Substitutions at an antibody interface with a Streptomyces peptidoglycan binding-like domain

The target is a peptidoglycan binding-like domain-containing protein from Streptomyces, and the binder is an antibody Fv made of a heavy and a light variable domain.

Target sequence: MRFNPTALKAAAVATLAAATLGGALAAPASAAPGVPTISVGSKSTHGVWCVQKAVNNWAERTGHGRPLGEDGVFGAGTKAWVVKFQVASGLNNDGKVGPQTGKSILDNAGGYRNYCWTYVPSPN
Starting antibody, heavy then light chain: VH: EVQLVESGGGLVQPGGSLRLSCATSGYLSSSDYMHWMRQAPGKGLEWVAGILLRDGSTSYADSVKGRFTISVDKSKNTLYLQMNSLRAEDTAVYYCARVTTSYIGGTYISEEVWGQGTLVTVSS VL: DIQMTQSPSSLSASVGDRVTITCRASQDIVDELNWYQQKPGKAPKLLIYYASSLASGVPSRFSGSGSGTDYTLTISSLQPEDFATYYCQQDLKPPRTFGAGTKVEIK

Co-folded model of the target and the binder:
Amino acid sequence: MRFNPTALKAAAVATLAAATLGGALAAPASAAPGVPTISVGSKSTHGVWCVQKAVNNWAERTGHGRPLGEDGVFGAGTKAWVVKFQVASGLNNDGKVGPQTGKSILDNAGGYRNYCWTYVPSPN
Amino acid sequence: EVQLVESGGGLVQPGGSLRLSCATSGYLSSSDYMHWMRQAPGKGLEWVAGILLRDGSTSYADSVKGRFTISVDKSKNTLYLQMNSLRAEDTAVYYCARVTTSYIGGTYISEEVWGQGTLVTVSS
Amino acid sequence: DIQMTQSPSSLSASVGDRVTITCRASQDIVDELNWYQQKPGKAPKLLIYYASSLASGVPSRFSGSGSGTDYTLTISSLQPEDFATYYCQQDLKPPRTFGAGTKVEIK
Repeated sequence: MRFNPTALKAAAVATLAAATLGGALAAPASAAPGVPTISVGSKSTHGVWCVQKAVNNWAERTGHGRPLGEDGVFGAGTKAWVVKFQVASGLNNDGKVGPQTGKSILDNAGGYRNYCWTYVPSPN
Repeated sequence: EVQLVESGGGLVQPGGSLRLSCATSGYLSSSDYMHWMRQAPGKGLEWVAGILLRDGSTSYADSVKGRFTISVDKSKNTLYLQMNSLRAEDTAVYYCARVTTSYIGGTYISEEVWGQGTLVTVSS
Repeated sequence: DIQMTQSPSSLSASVGDRVTITCRASQDIVDELNWYQQKPGKAPKLLIYYASSLASGVPSRFSGSGSGTDYTLTISSLQPEDFATYYCQQDLKPPRTFGAGTKVEIK
């Protein structure tokens, strides 16, 4: 299945715009419970894309450019950079995106935070 | 072949302000990361601040947070360091640097160019 | 902050000698280590990035190695132009911290 990052960006923007148009307070105080761990071979194409996007955003802000293809395929290259992200963030560095790593992923998702909240595990 | 030239250094009293400039000879790309380092006379290197051109996100050393502001004017191809509330320990040669990275076929390539520096002396 | 401990602080060597400089990080930096050369009155120059990758135009007598917390710069056969101060620097996360430097002097 071909991954379209422009369509994902548009969906994330629509979610943010709807929240702001409603005059709601800052984002709802809900977590994304029950989202499975994202790791090598994960079929969660949208979740993997979110991981890759956030890791690239973080890498770029530390002067490393954007090392990952944002293709929704969690391969060895994505794992290696997740490990590096985890070490830099003081997280367990197993290369797997569970709830604790997922929280940090969402903090680095930029304008896609609300979209990625659906697909990335985070603590309750 | 990109060259960086710092300017704006000089003698200033404690509590004073200076703005350093770093002119680049080439065009800046949104993917570039730029930063300031400094070196007190006879001492080692210290990182001061960094900025990602893409989104303007910044980071600072603890010793300068709240007093220094890094910024970029892309139309002038110029990096700035606004230094306020200067102290004697800010006396140093200040260097700007530009980092350009790429990942060609998974191979990490990093290029880093430094200017020749500008001296800031903070003395009563 | 990640502290970088560089050793030795200085050394004297002759042209042709093999020179080794070490750098220890206070935590795992996942190969995010740069080496810089600085000659008196000049800006630093990047020699090695990502622990072992040679920067453009750097002679092959320079090499970097190590992993985790322990890293090494080696000059296989010291040349007259290599007398300088060398700095390691971690590049994993801000603040980007440097070692105190190693001055390499002619014997």

All structures and binding outcomes described here are computed, not measured. Residues are numbered sequentially along each chain shown. Antibody residues are introduced by chain, heavy or light, and target residues by the word target.

The site on the target combines helical surface with an exposed loop. One helical stretch supplies target Glu60, Arg61 and Thr62, the loop runs from target Gly63 to Pro67, and a second helical stretch supplies target Trp81, Lys84, Val87 and Ala88. In the starting model the heavy chain covers the first stretch and the loop. Heavy Leu52 lies against target Glu60 and Arg61, while heavy Arg54 and Asp55 form salt bridges with those same two residues. The light chain covers the second stretch: light Val30 and Leu92 make nonpolar contacts, and light Glu32 pairs with target Lys84. The parent sequence, meaning the best design so far, begins as this starting antibody.

The first variant carries L52W in the second heavy-chain loop, CDR-H2. It is predicted to be strongly deleterious, so the parent sequence is unchanged. Leu52 is a compact nonpolar residue resting on target Glu60 and Arg61. The model finds no reliable placement for the variant, so its new contacts cannot be read. A plausible reason is size, since the much larger Trp may not fit where Leu did.

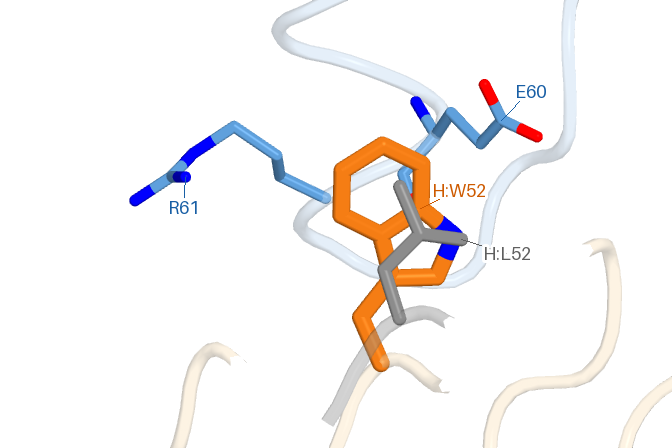
Heavy-chain L52W near target Glu60 and Arg61, with the old side chain in gray, the new one in orange and target residues in blue. These views use one predicted model apiece and draw its polar contacts as dashes; only those that persist from model to model count as bonds in the text.

The next variant has L92S in the third light-chain loop, CDR-L3. Predicted binding is far weaker, and Leu92 stays. In the parent, this side chain makes nonpolar contact with target Ala88. Ser is smaller and polar, so it probably cannot replace that contact, although the variant's own pose is too uncertain to show what happens.

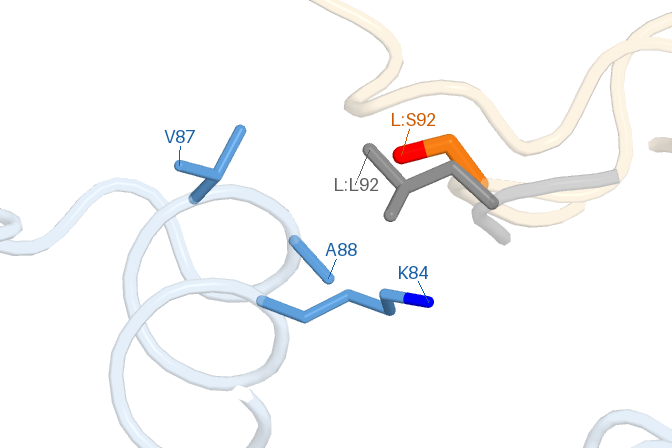
Light-chain L92S laid onto the earlier design's pose, with target Lys84, Val87 and Ala88.

Heavy-chain L52R is then combined with light-chain V30F, a substitution in CDR-L1. The modelled interaction gets much weaker, and neither change is kept. Heavy Leu52 touches target Glu60 and Arg61, and light Val30 touches target Lys84 and Val87. Arg at heavy 52 would put a positive charge beside target Arg61, which may be unfavorable even with target Glu60 nearby. The pose is not dependable, however, and the pair does not show how much either substitution contributes.

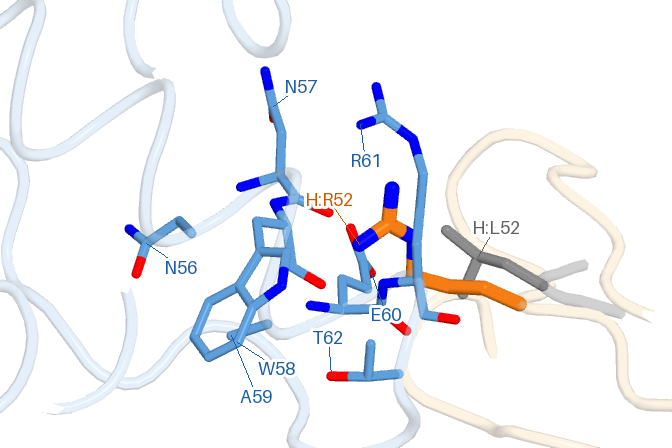
Heavy-chain L52R laid onto the earlier design's pose, with target residues Asn56 to Thr62.

In CDR-H2, heavy-chain S57H is tested alone. It is predicted to improve binding, and His57 enters the parent sequence. Ser57 already lies against target Arg61, and His57 keeps that contact. The larger aromatic ring probably offers more surface to the long Arg side chain than the small Ser could.

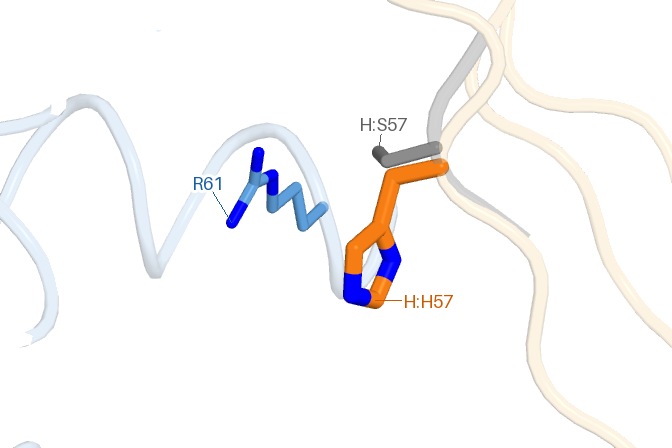
Heavy-chain S57H beside target Arg61.

A variant of this new parent joins Y103F in heavy-chain CDR-H3 to L92R in light-chain CDR-L3. Computed binding goes down sharply, and both original residues remain. The side chain of heavy Tyr103 hydrogen-bonds to the backbone of target His64 and lies against target His64, Arg66 and Pro67. Phe keeps the ring but has no hydroxyl for that bond. Light Leu92 touches target Lys84 and Ala88, where Arg would bring a like charge close to Lys84. Either change could be harmful, but they are made together and the model gives no trustworthy pose.

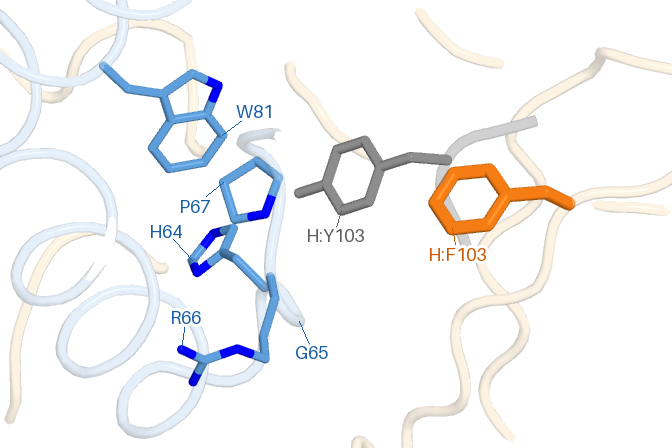
Heavy-chain Y103F laid onto the earlier design's pose, with target His64, Gly65, Arg66, Pro67 and Trp81.

Two CDR-H3 substitutions, T101N/Y108H, come next in the heavy chain. Together they are predicted to be beneficial, and both are carried forward. Thr101 contacts target His64 and hydrogen-bonds to the backbone of target Gly65. Asn101 still contacts His64, but its side chain now bonds to the backbone of target Gly63. Tyr108 has only a slight contact with target Gly63 and His64, and His108 has no lasting one. Elsewhere, heavy Ser31 gains a hydrogen bond to target Glu60 and light Pro94 settles against target Thr62, while light Glu32, Asp91 and Leu92 each lose a contact. Asn's polar side chain suits the exposed loop backbone, but the gain cannot be assigned to either substitution.

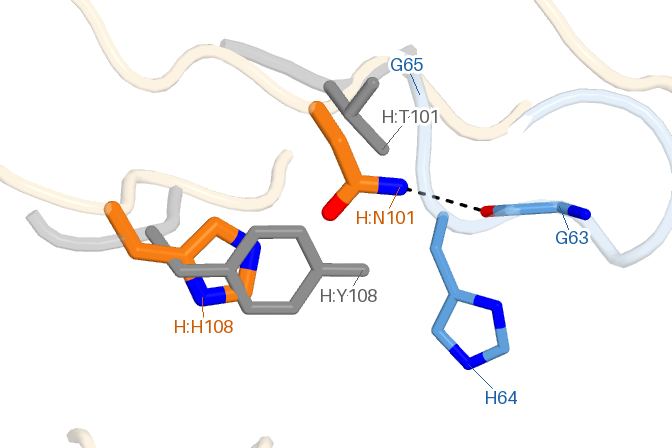
Heavy-chain T101N/Y108H near target Gly63, His64 and Gly65.

Heavy-chain L52W is now tried again, in the updated parent sequence. Predicted binding is again much weaker, and Leu52 stays. This time the pose can be read: Trp52 touches target Glu60 and Arg61, just as Leu52 does. Around it, heavy Ser31 loses its hydrogen bond to target Glu60 and heavy Tyr33 no longer lies against target Arg61, though Tyr33 gains hydrogen bonds to the backbones of target Glu60 and Gly65. The bulk of Trp may disturb its neighbors, so touching the same target residues is not enough.

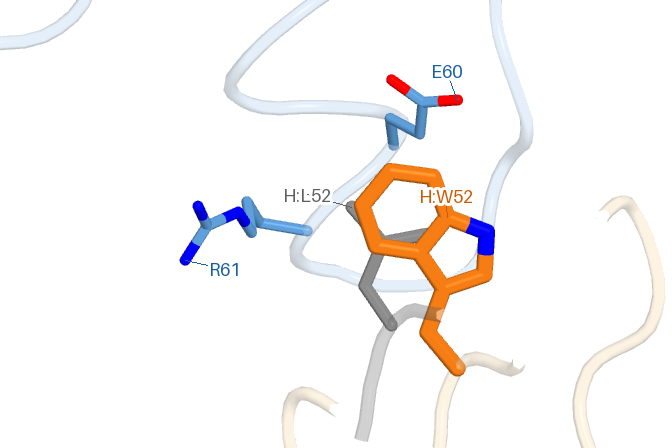
Heavy-chain L52W in the updated parent, near target Glu60 and Arg61.

The variant L52P/Y103H changes CDR-H2 and CDR-H3 of the heavy chain together. The modelled interaction gets weaker, and the parent sequence stands. Pro52 keeps the contact with target Arg61 but loses the one with target Glu60. His103 still hydrogen-bonds to the backbone of target His64 and touches target Arg66 and Pro67, but it no longer reaches target Trp81. Heavy Ser31 and Tyr33 and light Pro94 also lose contacts. Both new side chains are smaller than the old ones, which may explain the reduced coverage, but their separate effects remain unknown.

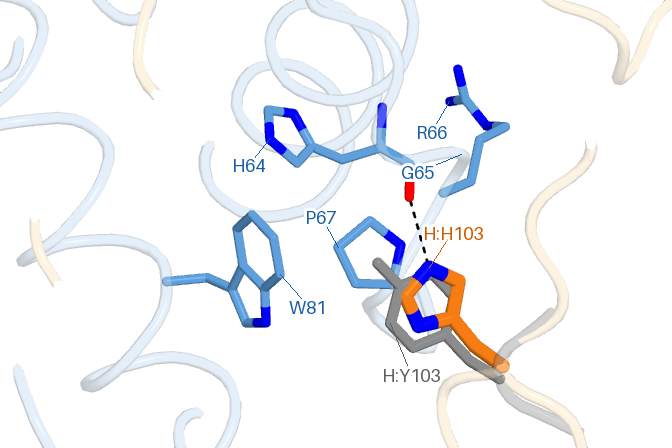
Heavy-chain Y103H near target His64, Gly65, Arg66, Pro67 and Trp81.

Heavy-chain H57N is paired with light-chain E32W in CDR-L1. This variant is predicted to impair binding severely, and neither substitution is adopted. Light Glu32 forms a salt bridge with target Lys84 and a hydrogen bond to target His64, while heavy His57 lies against target Arg61. Trp has no negative charge to offer Lys84, a likely cost. Asn57 also gives up an aromatic ring, and with no reliable pose the two effects cannot be separated.

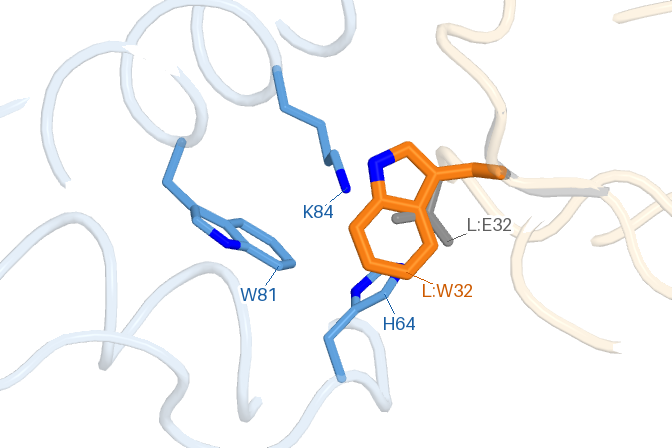
Light-chain E32W laid onto the earlier design's pose, with target His64, Trp81 and Lys84.

Heavy-chain H57K changes the same CDR-H2 position by itself. Computed binding goes down by a large margin, and His57 is retained. His57 rests on target Arg61, and Lys would set a full positive charge against another one. Repulsion is the likeliest reason, although the model does not place the variant with confidence.

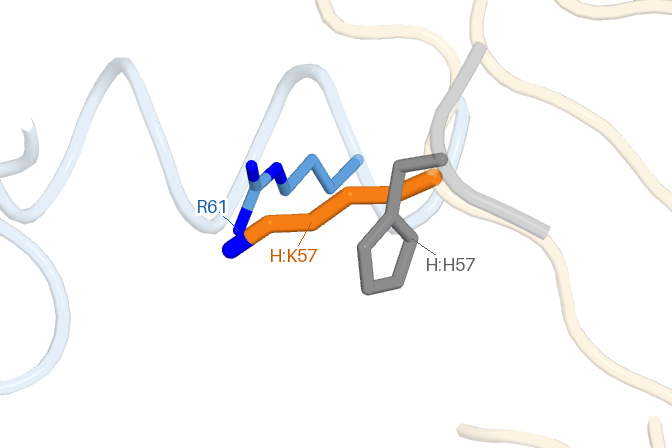
Heavy-chain H57K laid onto the earlier design's pose, with target Arg61.

Light-chain D28L, in CDR-L1, is predicted to be neutral, and the parent sequence keeps Asp28. Asp28 only grazes target Val87, and Leu28 grazes target Val87 and Asn93. The hydrogen bond from heavy Ser31 to target Glu60 is absent from this model. With such slight contact before and after, a small effect is unsurprising.

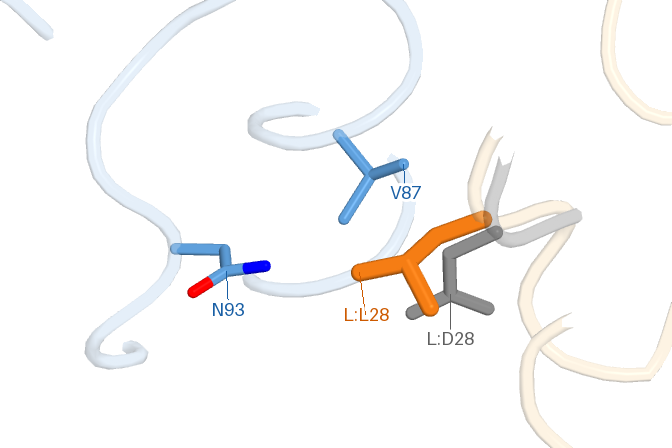
Light-chain D28L near target Val87 and Asn93.

The light-chain variant D28E/R96K alters CDR-L1 and CDR-L3 at once. Predicted binding is stronger, and both substitutions join the parent sequence. Glu28, one carbon longer than Asp, now lies firmly against target Val87. Lys96 keeps the hydrogen bond that Arg96 makes to the backbone of target Thr62. Light Leu92 also regains contact with target Lys84. The longer reach of Glu28 may help, but no variant tests either substitution alone.

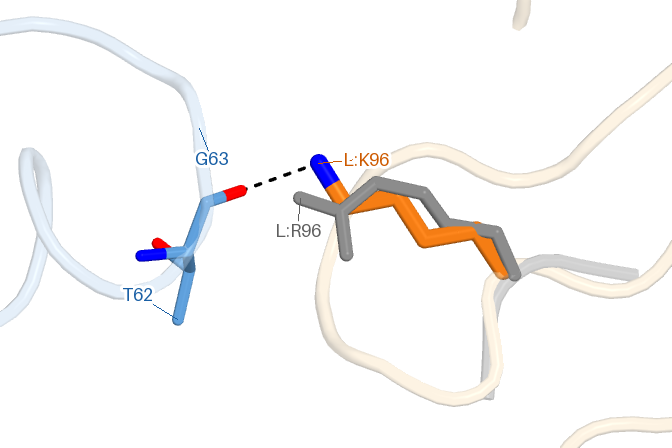
Light-chain R96K near target Thr62 and Gly63.

In CDR-H1, heavy-chain Y33F is expected to make almost no difference to binding, so Tyr33 is kept. Tyr33 lies against target Arg61, Thr62 and Gly63, and Phe33 touches the same three residues. The hydroxyl has no listed hydrogen bond in the parent, so the aromatic ring probably does most of the work here.

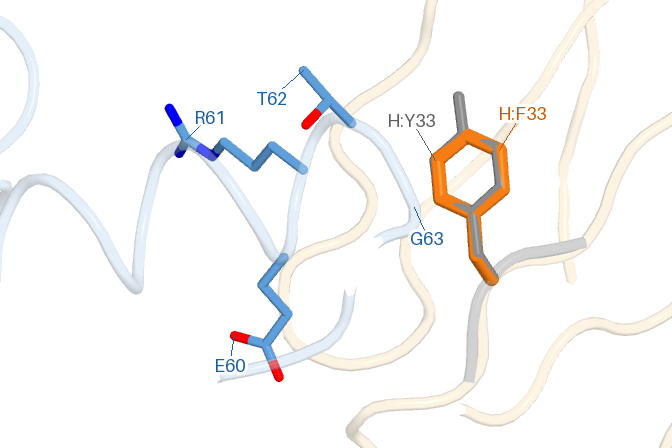
Heavy-chain Y33F near target Glu60, Arg61, Thr62 and Gly63.

Heavy-chain H57Y leaves computed binding about the same, and the parent sequence again keeps His57. Tyr57 lies against target Arg61 as His57 does, while heavy Tyr33 loses its own contact with that residue. One aromatic ring seems able to stand in for another at this position.

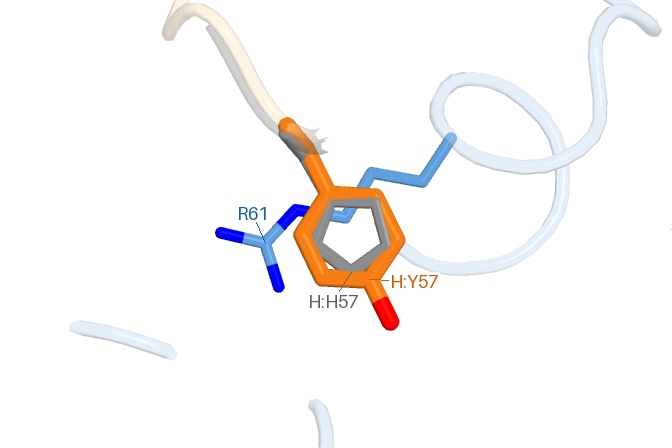
Heavy-chain H57Y beside target Arg61.

The best design overall carries S57H, T101N and Y108H in the heavy chain and D28E and R96K in the light chain. Its predicted binding is far stronger than that of the starting antibody, and its interface is modelled with confidence.

Final antibody, heavy then light chain: VH: EVQLVESGGGLVQPGGSLRLSCATSGYLSSSDYMHWMRQAPGKGLEWVAGILLRDGHTSYADSVKGRFTISVDKSKNTLYLQMNSLRAEDTAVYYCARVTNSYIGGTHISEEVWGQGTLVTVSS VL: DIQMTQSPSSLSASVGDRVTITCRASQEIVDELNWYQQKPGKAPKLLIYYASSLASGVPSRFSGSGSGTDYTLTISSLQPEDFATYYCQQDLKPPKTFGAGTKVEIK

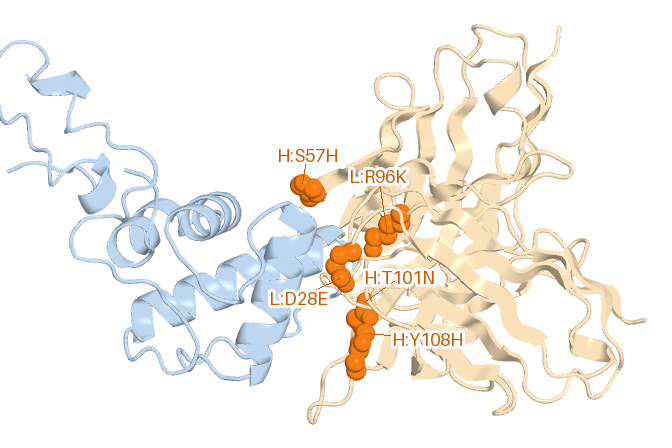
The whole final complex, with the target in pale blue, the antibody in pale orange and the side chains that differ from the start as orange spheres.

Taken together, the predictions favor a binder that fits its side chains closely to target Glu60 and Arg61, reaches the loop backbone with polar groups, and covers the second helical stretch with nonpolar and acidic ones. Heavy position 52 favors Leu: Trp is strongly deleterious in two backgrounds, and Arg and Pro fail only in combinations. Heavy position 57, against target Arg61, favors an aromatic side chain, with His and Tyr about equal. Lys is to be avoided there, and Asn remains unresolved because it is tested only with E32W. Heavy position 33 needs an aromatic ring, and Phe serves as well as Tyr.

On the loop, Asn at heavy 101 is a reasonable choice, though its benefit is not separated from that of Y108H. Tyr at heavy 103 is best kept, with some doubt, since Phe and His are tested only alongside other changes. In the light chain, Leu92 should stay nonpolar, as Ser alone is costly. Retaining Glu32 opposite target Lys84 is sensible but not proven by an isolated test. Light position 28 tolerates Asp or Leu equally, and Glu is favored only together with Lys96. Heavy Arg54 and Asp55 are never varied, so the case for keeping them rests on their modelled salt bridges with target Glu60 and Arg61.